# Mutating an antibody Fv against RNA polymerase sigma-70

The starting design was an antibody Fv modelled against RNA polymerase subunit sigma-70 from an unclassified Sporosarcina (possibly just one domain of it).

Target: MKKRGKIKKGLVSQLKENGTTAQHHMDMVDNYLTMWDMAQALEVDFHNNGVKVMTSTGSKINPSIPEYTKTNNQMLRLLSEMGLKPVRQEPEVDPDEDY

Starting Fv: VH: EVQLLESGGGLVQPGGSLRLTCATSGFTFSKYDMSWVRQAPGKGLEWVSSYSSKGNKIYYADSVKGRFTISRDNSKSTLSLHMNSLRAEDSALYFCAKGPKDLPYYGLFLSWGQGTLVTVSS VL: DIQMTQSPSTLSASVGDRVTITCRASQSIVIKLAWYQQKPGKAPKLLIYTADFLRSGVPSRFSGSGSGTEFTLTISSLQPDDFATYYCQHFLYYPATFGQGTKVEIK

Predicted complex (target, then binder):
Amino acid sequence: MKKRGKIKKGLVSQLKENGTTAQHHMDMVDNYLTMWDMAQALEVDFHNNGVKVMTSTGSKINPSIPEYTKTNNQMLRLLSEMGLKPVRQEPEVDPDEDY
Amino acid sequence: EVQLLESGGGLVQPGGSLRLTCATSGFTFSKYDMSWVRQAPGKGLEWVSSYSSKGNKIYYADSVKGRFTISRDNSKSTLSLHMNSLRAEDSALYFCAKGPKDLPYYGLFLSWGQGTLVTVSS
Amino acid sequence: DIQMTQSPSTLSASVGDRVTITCRASQSIVIKLAWYQQKPGKAPKLLIYTADFLRSGVPSRFSGSGSGTEFTLTISSLQPDDFATYYCQHFLYYPATFGQGTKVEIK
Repeated sequence: MKKRGKIKKGLVSQLKENGTTAQHHMDMVDNYLTMWDMAQALEVDFHNNGVKVMTSTGSKINPSIPEYTKTNNQMLRLLSEMGLKPVRQEPEVDPDEDY
Repeated sequence: EVQLLESGGGLVQPGGSLRLTCATSGFTFSKYDMSWVRQAPGKGLEWVSSYSSKGNKIYYADSVKGRFTISRDNSKSTLSLHMNSLRAEDSALYFCAKGPKDLPYYGLFLSWGQGTLVTVSS
Repeated sequence: DIQMTQSPSTLSASVGDRVTITCRASQSIVIKLAWYQQKPGKAPKLLIYTADFLRSGVPSRFSGSGSGTEFTLTISSLQPDDFATYYCQHFLYYPATFGQGTKVEIK
């Protein structure tokens, strides 16, 4: 939740730096964050339920994994359309960061 | 300063057992994923096992599953690897590695110890 | 499981050269890729994670790029301290797997 806010802040900051803060760019940031929410849920699913799932015919890859990669590829495409870069930080940054 | 110190390596016969220990300091141990990664002499890196901080999930490489047991003691800030039924192919330098605080970094290794050498030879 | 393949296995270069190392994943890992440097007798050191994010304290001559299945590590002007073995590694899910390594040697 706090990480979501830091991502939004970082993307909006890049838009301001580029001089592109029209309503459609803000709507695209909202669309990006919606896909981010979906990707988080998919990642939680394969983390909690495993990389492989059992079916009546044996073990197969958790369908959340290909959906996760597909969603993330679409997110990268959306950033490219906005002329923006992914928001990343060092894994051990500032205790104030939401995890 | 993050510090990781492995110990417990040595020479052991095939079928034998060893316990590796990683003493840690400089970070809140209980908040971080911890891992073992090994390197056979002159070879590349191979992930062995991880113990996640969140959810207390444990993961093993197929090559060691059923033979190795990872454990962590948050009160002593130590990670351990109990190795049973050792084989020649387990001979390697074993590194303790500190992962990130929290998901989604499954197997990202931020800080490494210098390793402890395990030699399995008859 | 995801296999990581590096090329070349060995690279001879001179100080000042631009060096490029390639890493290929057997399936998409999006940007969940790390690069490590290892010198003989030393532990690996994380240089880059999430494909292109340079870790604090790593010289700016190191850079990463790529997404999906194709990734590169570039050293813009090779320095004496950069002669080492480099590994790529994915961190999308367990098992975490490494490339075979690329040894960068002095020409």

Numbering is sequential along each chain; antibody residues are marked VH or VL. On the target's helices, the VH loops met His47, while CDR-L1 and CDR-L3 covered Ile65, Tyr68, Thr69 and Asn72. CDR-L2, VL Tyr49 and VH Leu110 held the target's Arg88–Pro91 loop.

All structures, and all verdicts on whether binding rose, fell or held steady, came from computation rather than experiment. Each design was compared with its parent, the best design up to then.

## 1. VL Phe53→Trp

VL Phe53 in CDR-L2 lay against target Arg88, Gln89 and Glu90. With Trp, the design ranked about level, and the parent stayed. The larger ring kept only Arg88, suggesting that extra aromatic surface bought nothing.

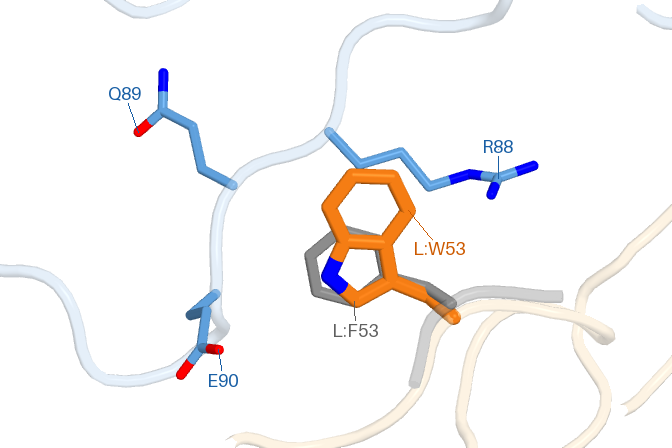
VL Phe53→Trp near target Arg88, Gln89 and Glu90, with the old side chain gray, the new one orange and target residues blue. Dashes in these pictures mark polar contacts in a single prediction; only those that persist from model to model count as bonds in the text.

## 2. VH Leu103→Met, VL Tyr93→Trp

VH Leu103 rested on target His47, and VL Tyr93 on target Val51 and Ile65. The pair ranked lower. No reliable binding mode emerged, so either larger side chain could have been the poor fit.

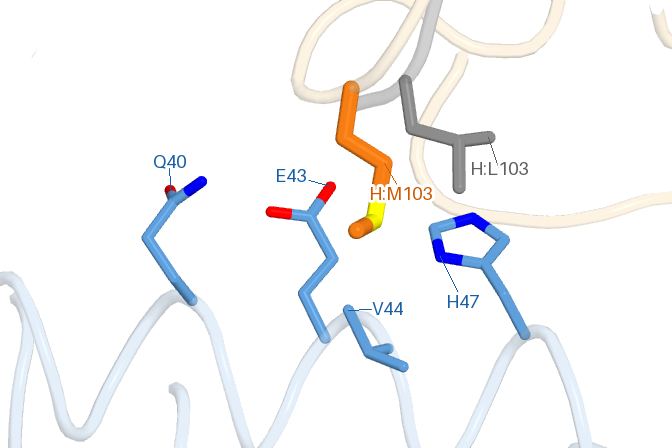
VH Leu103→Met with target Gln40, Glu43, Val44 and His47.

## 3. VL Lys32→Asn

VL Lys32 in CDR-L1 only grazed target Glu43 and Tyr68. The predicted effect of replacing it was strongly negative, and the complex became uncertain. A long, positive side chain near Glu43 probably mattered more than its light contact implied.

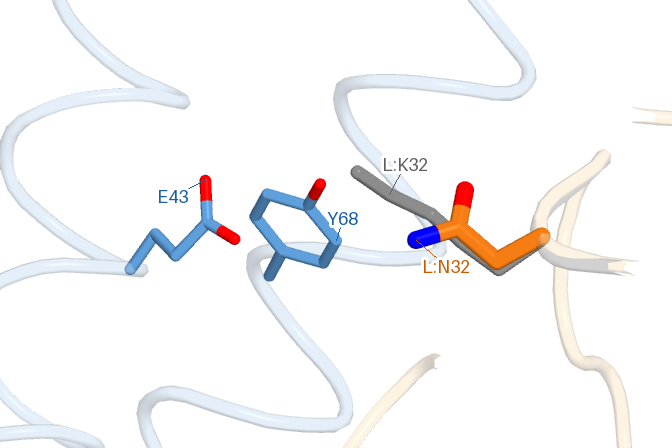
VL Lys32→Asn, overlaid on the parent's pose, beside target Glu43 and Tyr68.

## 4. VH Tyr32→Phe, Tyr106→Pro; VL Leu92→Val, Tyr94→Arg

VH Tyr106 contacted target His47, and VL Leu92 target Tyr68. VH Tyr32 and VL Tyr94 brushed target Glu92 and Val51, respectively. This design ranked far lower, without a dependable pose. Proline may have distorted CDR-H3, but no mutation was tested alone.

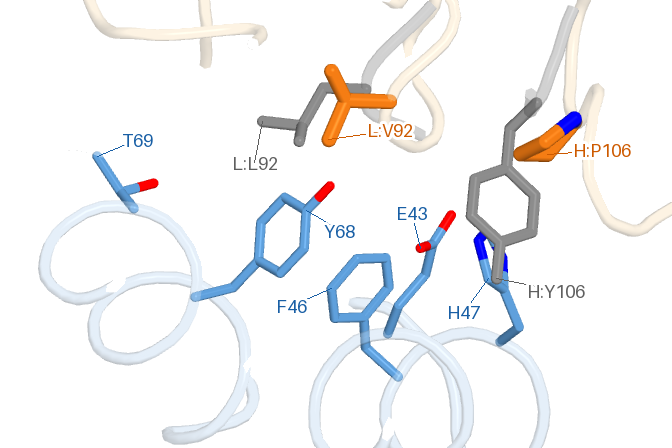
VL Leu92→Val and VH Tyr106→Pro with target Phe46, His47 and Tyr68.

## 5. VH Lys98→Thr; VL Tyr49→Glu, Ser56→Asn, Tyr93→His

VL Tyr49, a framework residue, covered target Glu90 and Pro91, and VL Tyr93 covered Val51 and Ile65. VH Lys98 skimmed target Glu92, and VL Ser56 skimmed Glu90. The predicted effect was large and negative. Placement was uncertain; removing a positive charge and adding a negative one plausibly disfavored this acidic loop.

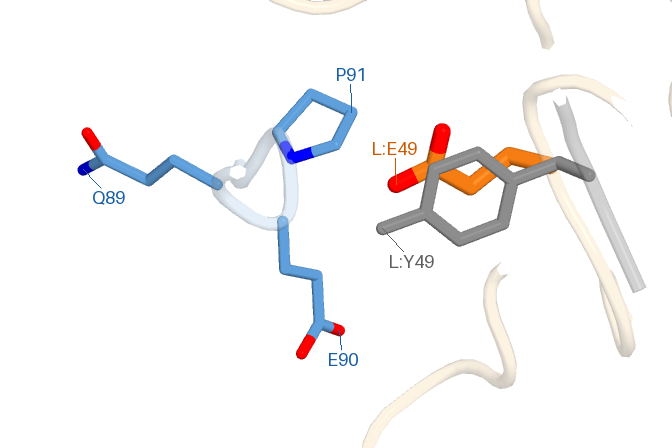
VL Tyr49→Glu beside target Gln89, Glu90 and Pro91.

## 6. VH Leu103→Ile; VL Tyr49→Glu, Leu54→His, Leu92→Phe

VH Leu103 met target His47, VL Tyr49 met Glu90 and Pro91, and VL Leu92 met Tyr68. VL Leu54 was marginal to target Glu90. The combination ranked lower and gave no trustworthy structure. Glutamate facing the acidic loop was again a suspect, though unproven.

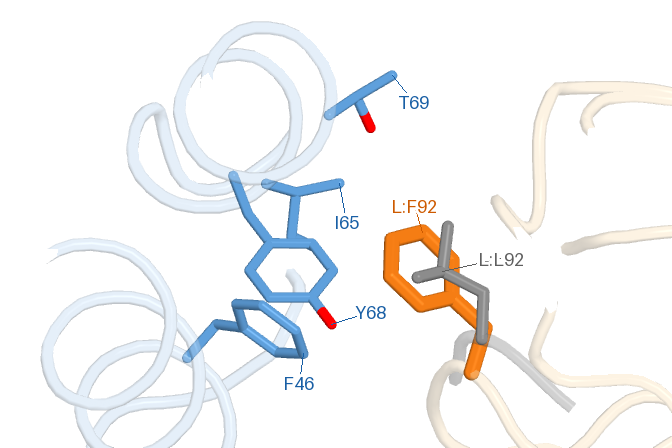
VL Leu92→Phe among target Phe46, Ile65, Tyr68 and Thr69.

## 7. VL Val30→Thr, Ile31→Arg, Phe53→Arg, Arg55→Glu

VL Val30 sat on target Thr69 and Asn72, VL Ile31 grazed Leu76, and VL Phe53 lined Arg88–Glu90. VL Arg55 had no consistent partner. The ranking fell far below the parent's, with no settled pose. Making three hydrophobic positions polar may have cost packing, and the charge reversal may have repelled the acidic loop.

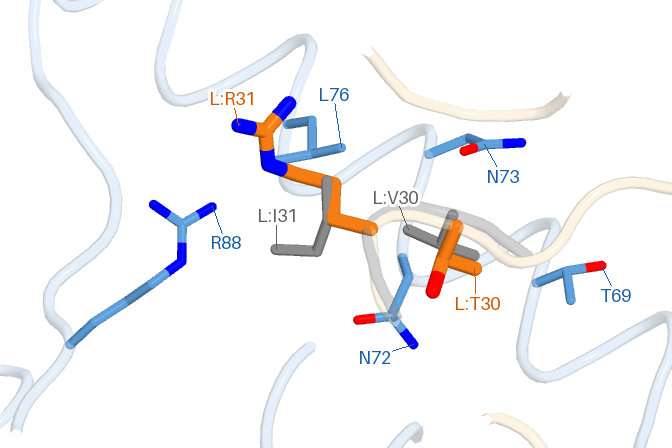
VL Val30→Thr and Ile31→Arg, overlaid on the parent's pose, near target Thr69, Asn72 and Leu76.

## 8. VL Tyr49→Phe

This mutation removed only the hydroxyl from the ring lying on target Glu90 and Pro91. It ranked lower, and the pose was no longer dependable. The ring alone seemed insufficient, pointing to a hydrogen-bonding role for the hydroxyl.

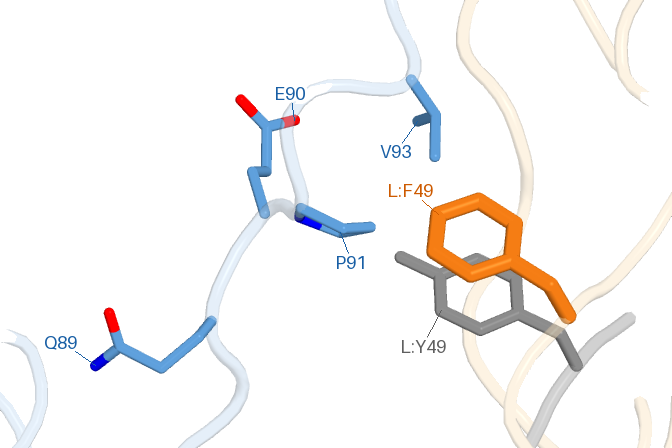
VL Tyr49→Phe with target Gln89, Glu90, Pro91 and Val93.

## 9. VH Leu110→Asn, VL Tyr49→Arg

Both original residues touched target Pro91, and VL Tyr49 also reached Glu90. The predicted effect was sharply negative. No convincing complex formed, perhaps because the proline lost two hydrophobic partners, which a favorable charge could not replace.

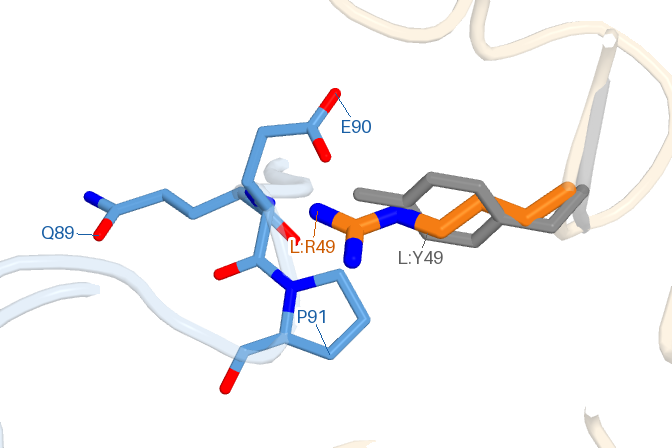
VL Tyr49→Arg, overlaid on the parent's pose, beside target Gln89, Glu90 and Pro91.

## 10. VH Tyr106→Leu

VH Tyr106 in CDR-H3 leaned on target His47. With leucine, the design ranked higher and became the parent. Leucine hardly reached His47, while VL Arg55 gained a salt bridge to target Glu92 and VL Phe53 lost Glu90. Local contacts did not explain the gain; the smaller residue may have let the interface settle differently.

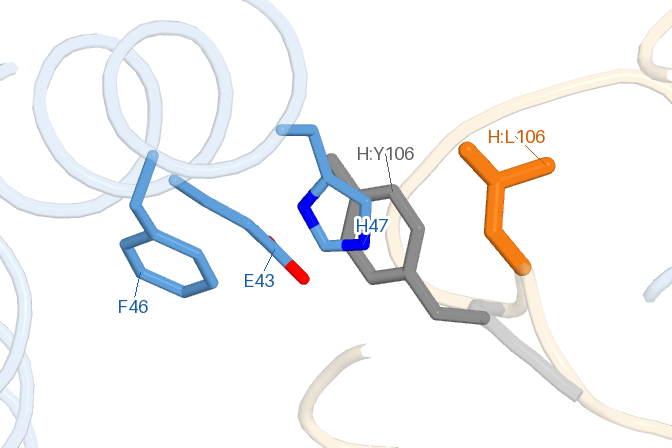
VH Tyr106→Leu near target Glu43, Phe46 and His47.

## 11. VH Tyr59→Asn, VL Tyr93→Lys

VH Tyr59 lightly touched target His47, while VL Tyr93 now covered target Phe46, Val51 and Ile65. This design ranked much lower and could not be placed reliably. Lysine probably suited that hydrophobic patch poorly, though the VH mutation may have contributed.

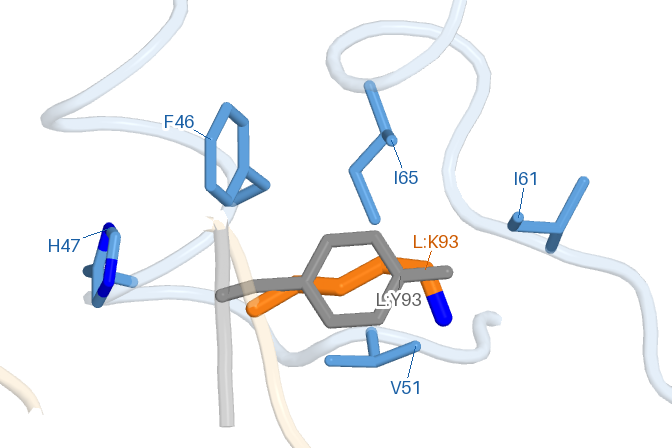
VL Tyr93→Lys among target Phe46, Val51 and Ile65.

## 12. VH Lys101→Pro; VL Ser28→Thr, Ile31→Leu, Arg55→Tyr

VH Lys101 grazed target Val93 and Asp94, VL Ser28 grazed Thr69, and VL Ile31 grazed Leu76. VL Arg55 paired with target Glu92. The predicted effect was positive, and all four were carried forward.

VH Pro101 now packed against target Glu92, VL Thr28 against Thr69, and VL Leu31 against Leu76. VL Tyr55 contacted target Pro91 and Glu92, hydrogen-bonding to the latter. Firmer packing at several edges likely helped, but credit could not be divided.

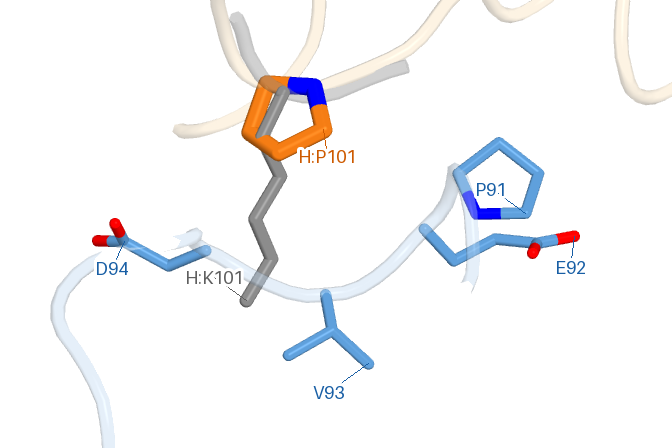
VH Lys101→Pro beside target Pro91, Glu92, Val93 and Asp94.

## 13. VH Pro104→Glu, Leu106→Asn, Leu110→Trp; VL Leu92→Trp

VH Pro104 brushed target Lys3 and Glu43, and VH Leu106 brushed His47. VH Leu110 rested on target Pro91 and Glu92, and VL Leu92 on Phe46 and Tyr68. The result ranked far lower, with its binding mode unresolved. The tryptophans may have crowded sites that leucine already filled.

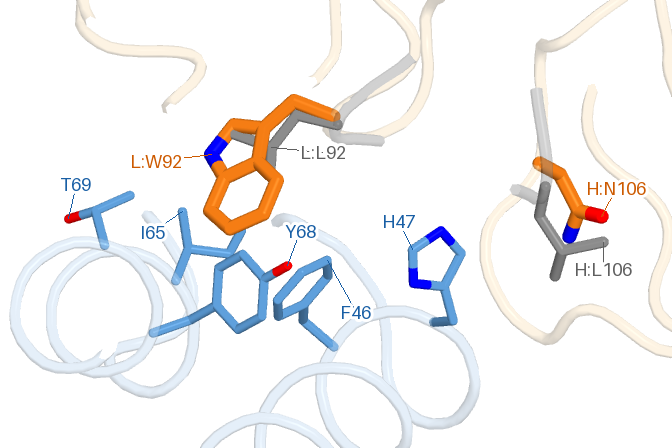
VL Leu92→Trp and VH Leu106→Asn, overlaid on the parent's pose, near target Phe46, His47 and Tyr68.

## 14. VH Tyr105→Leu, VL Tyr55→Arg

VH Tyr105 lay on target Gln89 and Pro91, hydrogen-bonding to the Gln89 backbone. VL Tyr55 held target Pro91 and Glu92. The pair ranked higher and became the parent.

VH Leu105 kept the packing without the hydrogen bond, and VL Arg55 restored the Glu92 salt bridge. VH Pro101 shifted from target Glu92 to Val93, and VH Pro104 reached Gln89. These changes apparently outweighed VH Asp102 approaching the like-charged target Asp96.

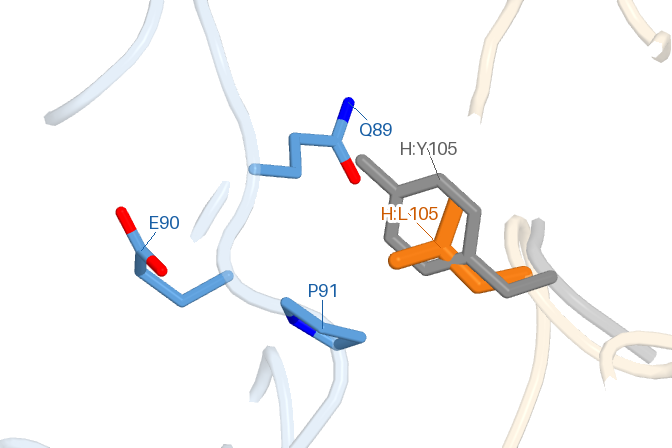
VH Tyr105→Leu with target Gln89, Glu90 and Pro91.

## 15. VH Tyr32→Arg, Lys57→Ser, Pro101→Lys; VL Arg55→Gln

VH Tyr32 hydrogen-bonded to the backbone of target Glu92, and VH Lys57 to that of Asn48. VH Pro101 covered target Val93 and Asp94, and VL Arg55 paired with Glu92. The predicted effect was negative.

VH Arg32 kept the backbone bond and formed salt bridges to target Asp94 and Glu97; VH Lys101 also paired with Asp94. However, VH Ser57 lost Asn48, and target Glu92 lost its bridges to both VL Arg55 and VH Lys98. Charge pairs farther along the tail seemingly could not compensate.

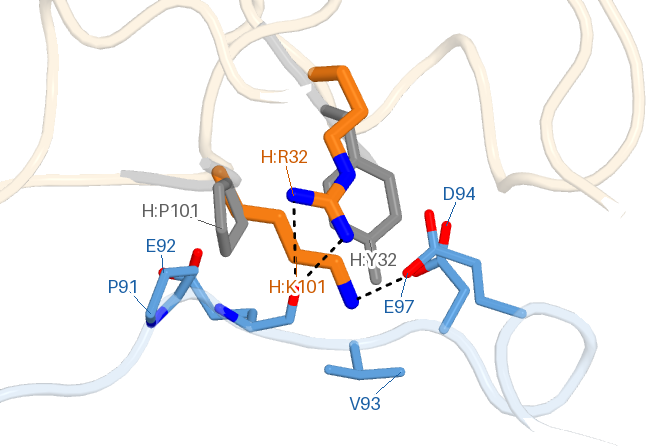
VH Pro101→Lys and Tyr32→Arg near target Glu92, Asp94 and Glu97.

## 16. VH Pro100→Val, Leu103→Ile; VL Phe53→Met, Ser56→Asn

VH Leu103 contacted target Glu43, Val44 and His47, and VL Phe53 lined Pro86–Arg88. VH Pro100 skimmed target Pro91, and VL Ser56 skimmed Arg88. This design ranked far lower.

The pose shifted. VH Ile103 kept its partners, VH Val100 grazed target Val93, and VL Asn56 reached Asp96, but VL Met53 had no stable contact. Target Glu92 lost its bonds to VH Tyr32 and Lys98, the latter now pairing with target Asp98. The loop had probably slipped from its better position.

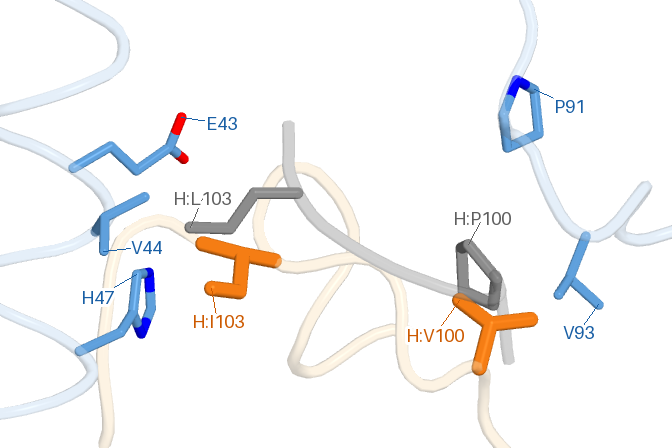
VH Leu103→Ile and Pro100→Val with target Glu43, Val44, His47, Pro91 and Val93.

## What this target wants

Design 14 was the best overall, ranking far higher than the start with a confidently predicted interface. It carried VH Lys101→Pro, Tyr105→Leu and Tyr106→Leu, plus VL Ser28→Thr and Ile31→Leu.

Final Fv: VH: EVQLLESGGGLVQPGGSLRLTCATSGFTFSKYDMSWVRQAPGKGLEWVSSYSSKGNKIYYADSVKGRFTISRDNSKSTLSLHMNSLRAEDSALYFCAKGPPDLPLLGLFLSWGQGTLVTVSS VL: DIQMTQSPSTLSASVGDRVTITCRASQTIVLKLAWYQQKPGKAPKLLIYTADFLRSGVPSRFSGSGSGTEFTLTISSLQPDDFATYYCQHFLYYPATFGQGTKVEIK

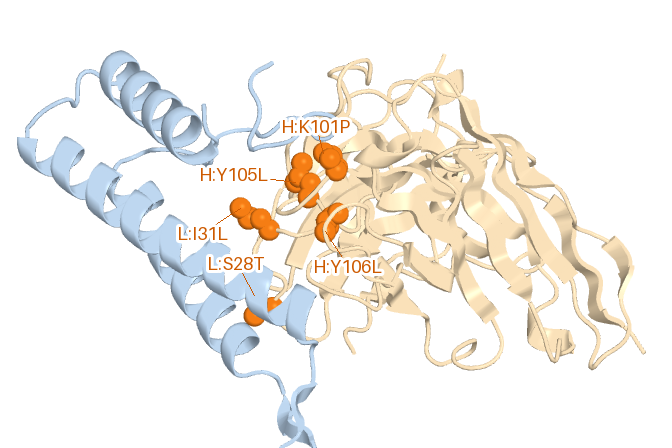
The final complex, with the target pale blue, the Fv pale orange and mutated side chains as orange spheres.

On the helical face, the predictions favored moderately sized hydrophobic residues: VH Leu103 against target Val44 and His47, VL Leu31 against Leu76, and VL Leu92 and Tyr93 over the patch around Phe46. They also favored VL Lys32, which ended up salt-bridged to target Glu43, and leucine over tyrosine at VH 106.

Along the loop, they favored an aromatic at VL 53 near target Arg88, and VH Leu105 and Leu110 around Pro91. VL Tyr49 supplied both a ring for Pro91 and a hydrogen bond to the Gln89 backbone. Target Glu92 appeared best served by positive charges at VL 55 and VH 98, with VH Tyr32 bonding to its backbone.

The predictions argued against replacing VL Lys32 or Tyr49. Less certainly, since these mutations came in groups, they disfavored putting charges or extra bulk into the hydrophobic contacts, and trading the Glu92 interactions for ones farther down the acidic tail.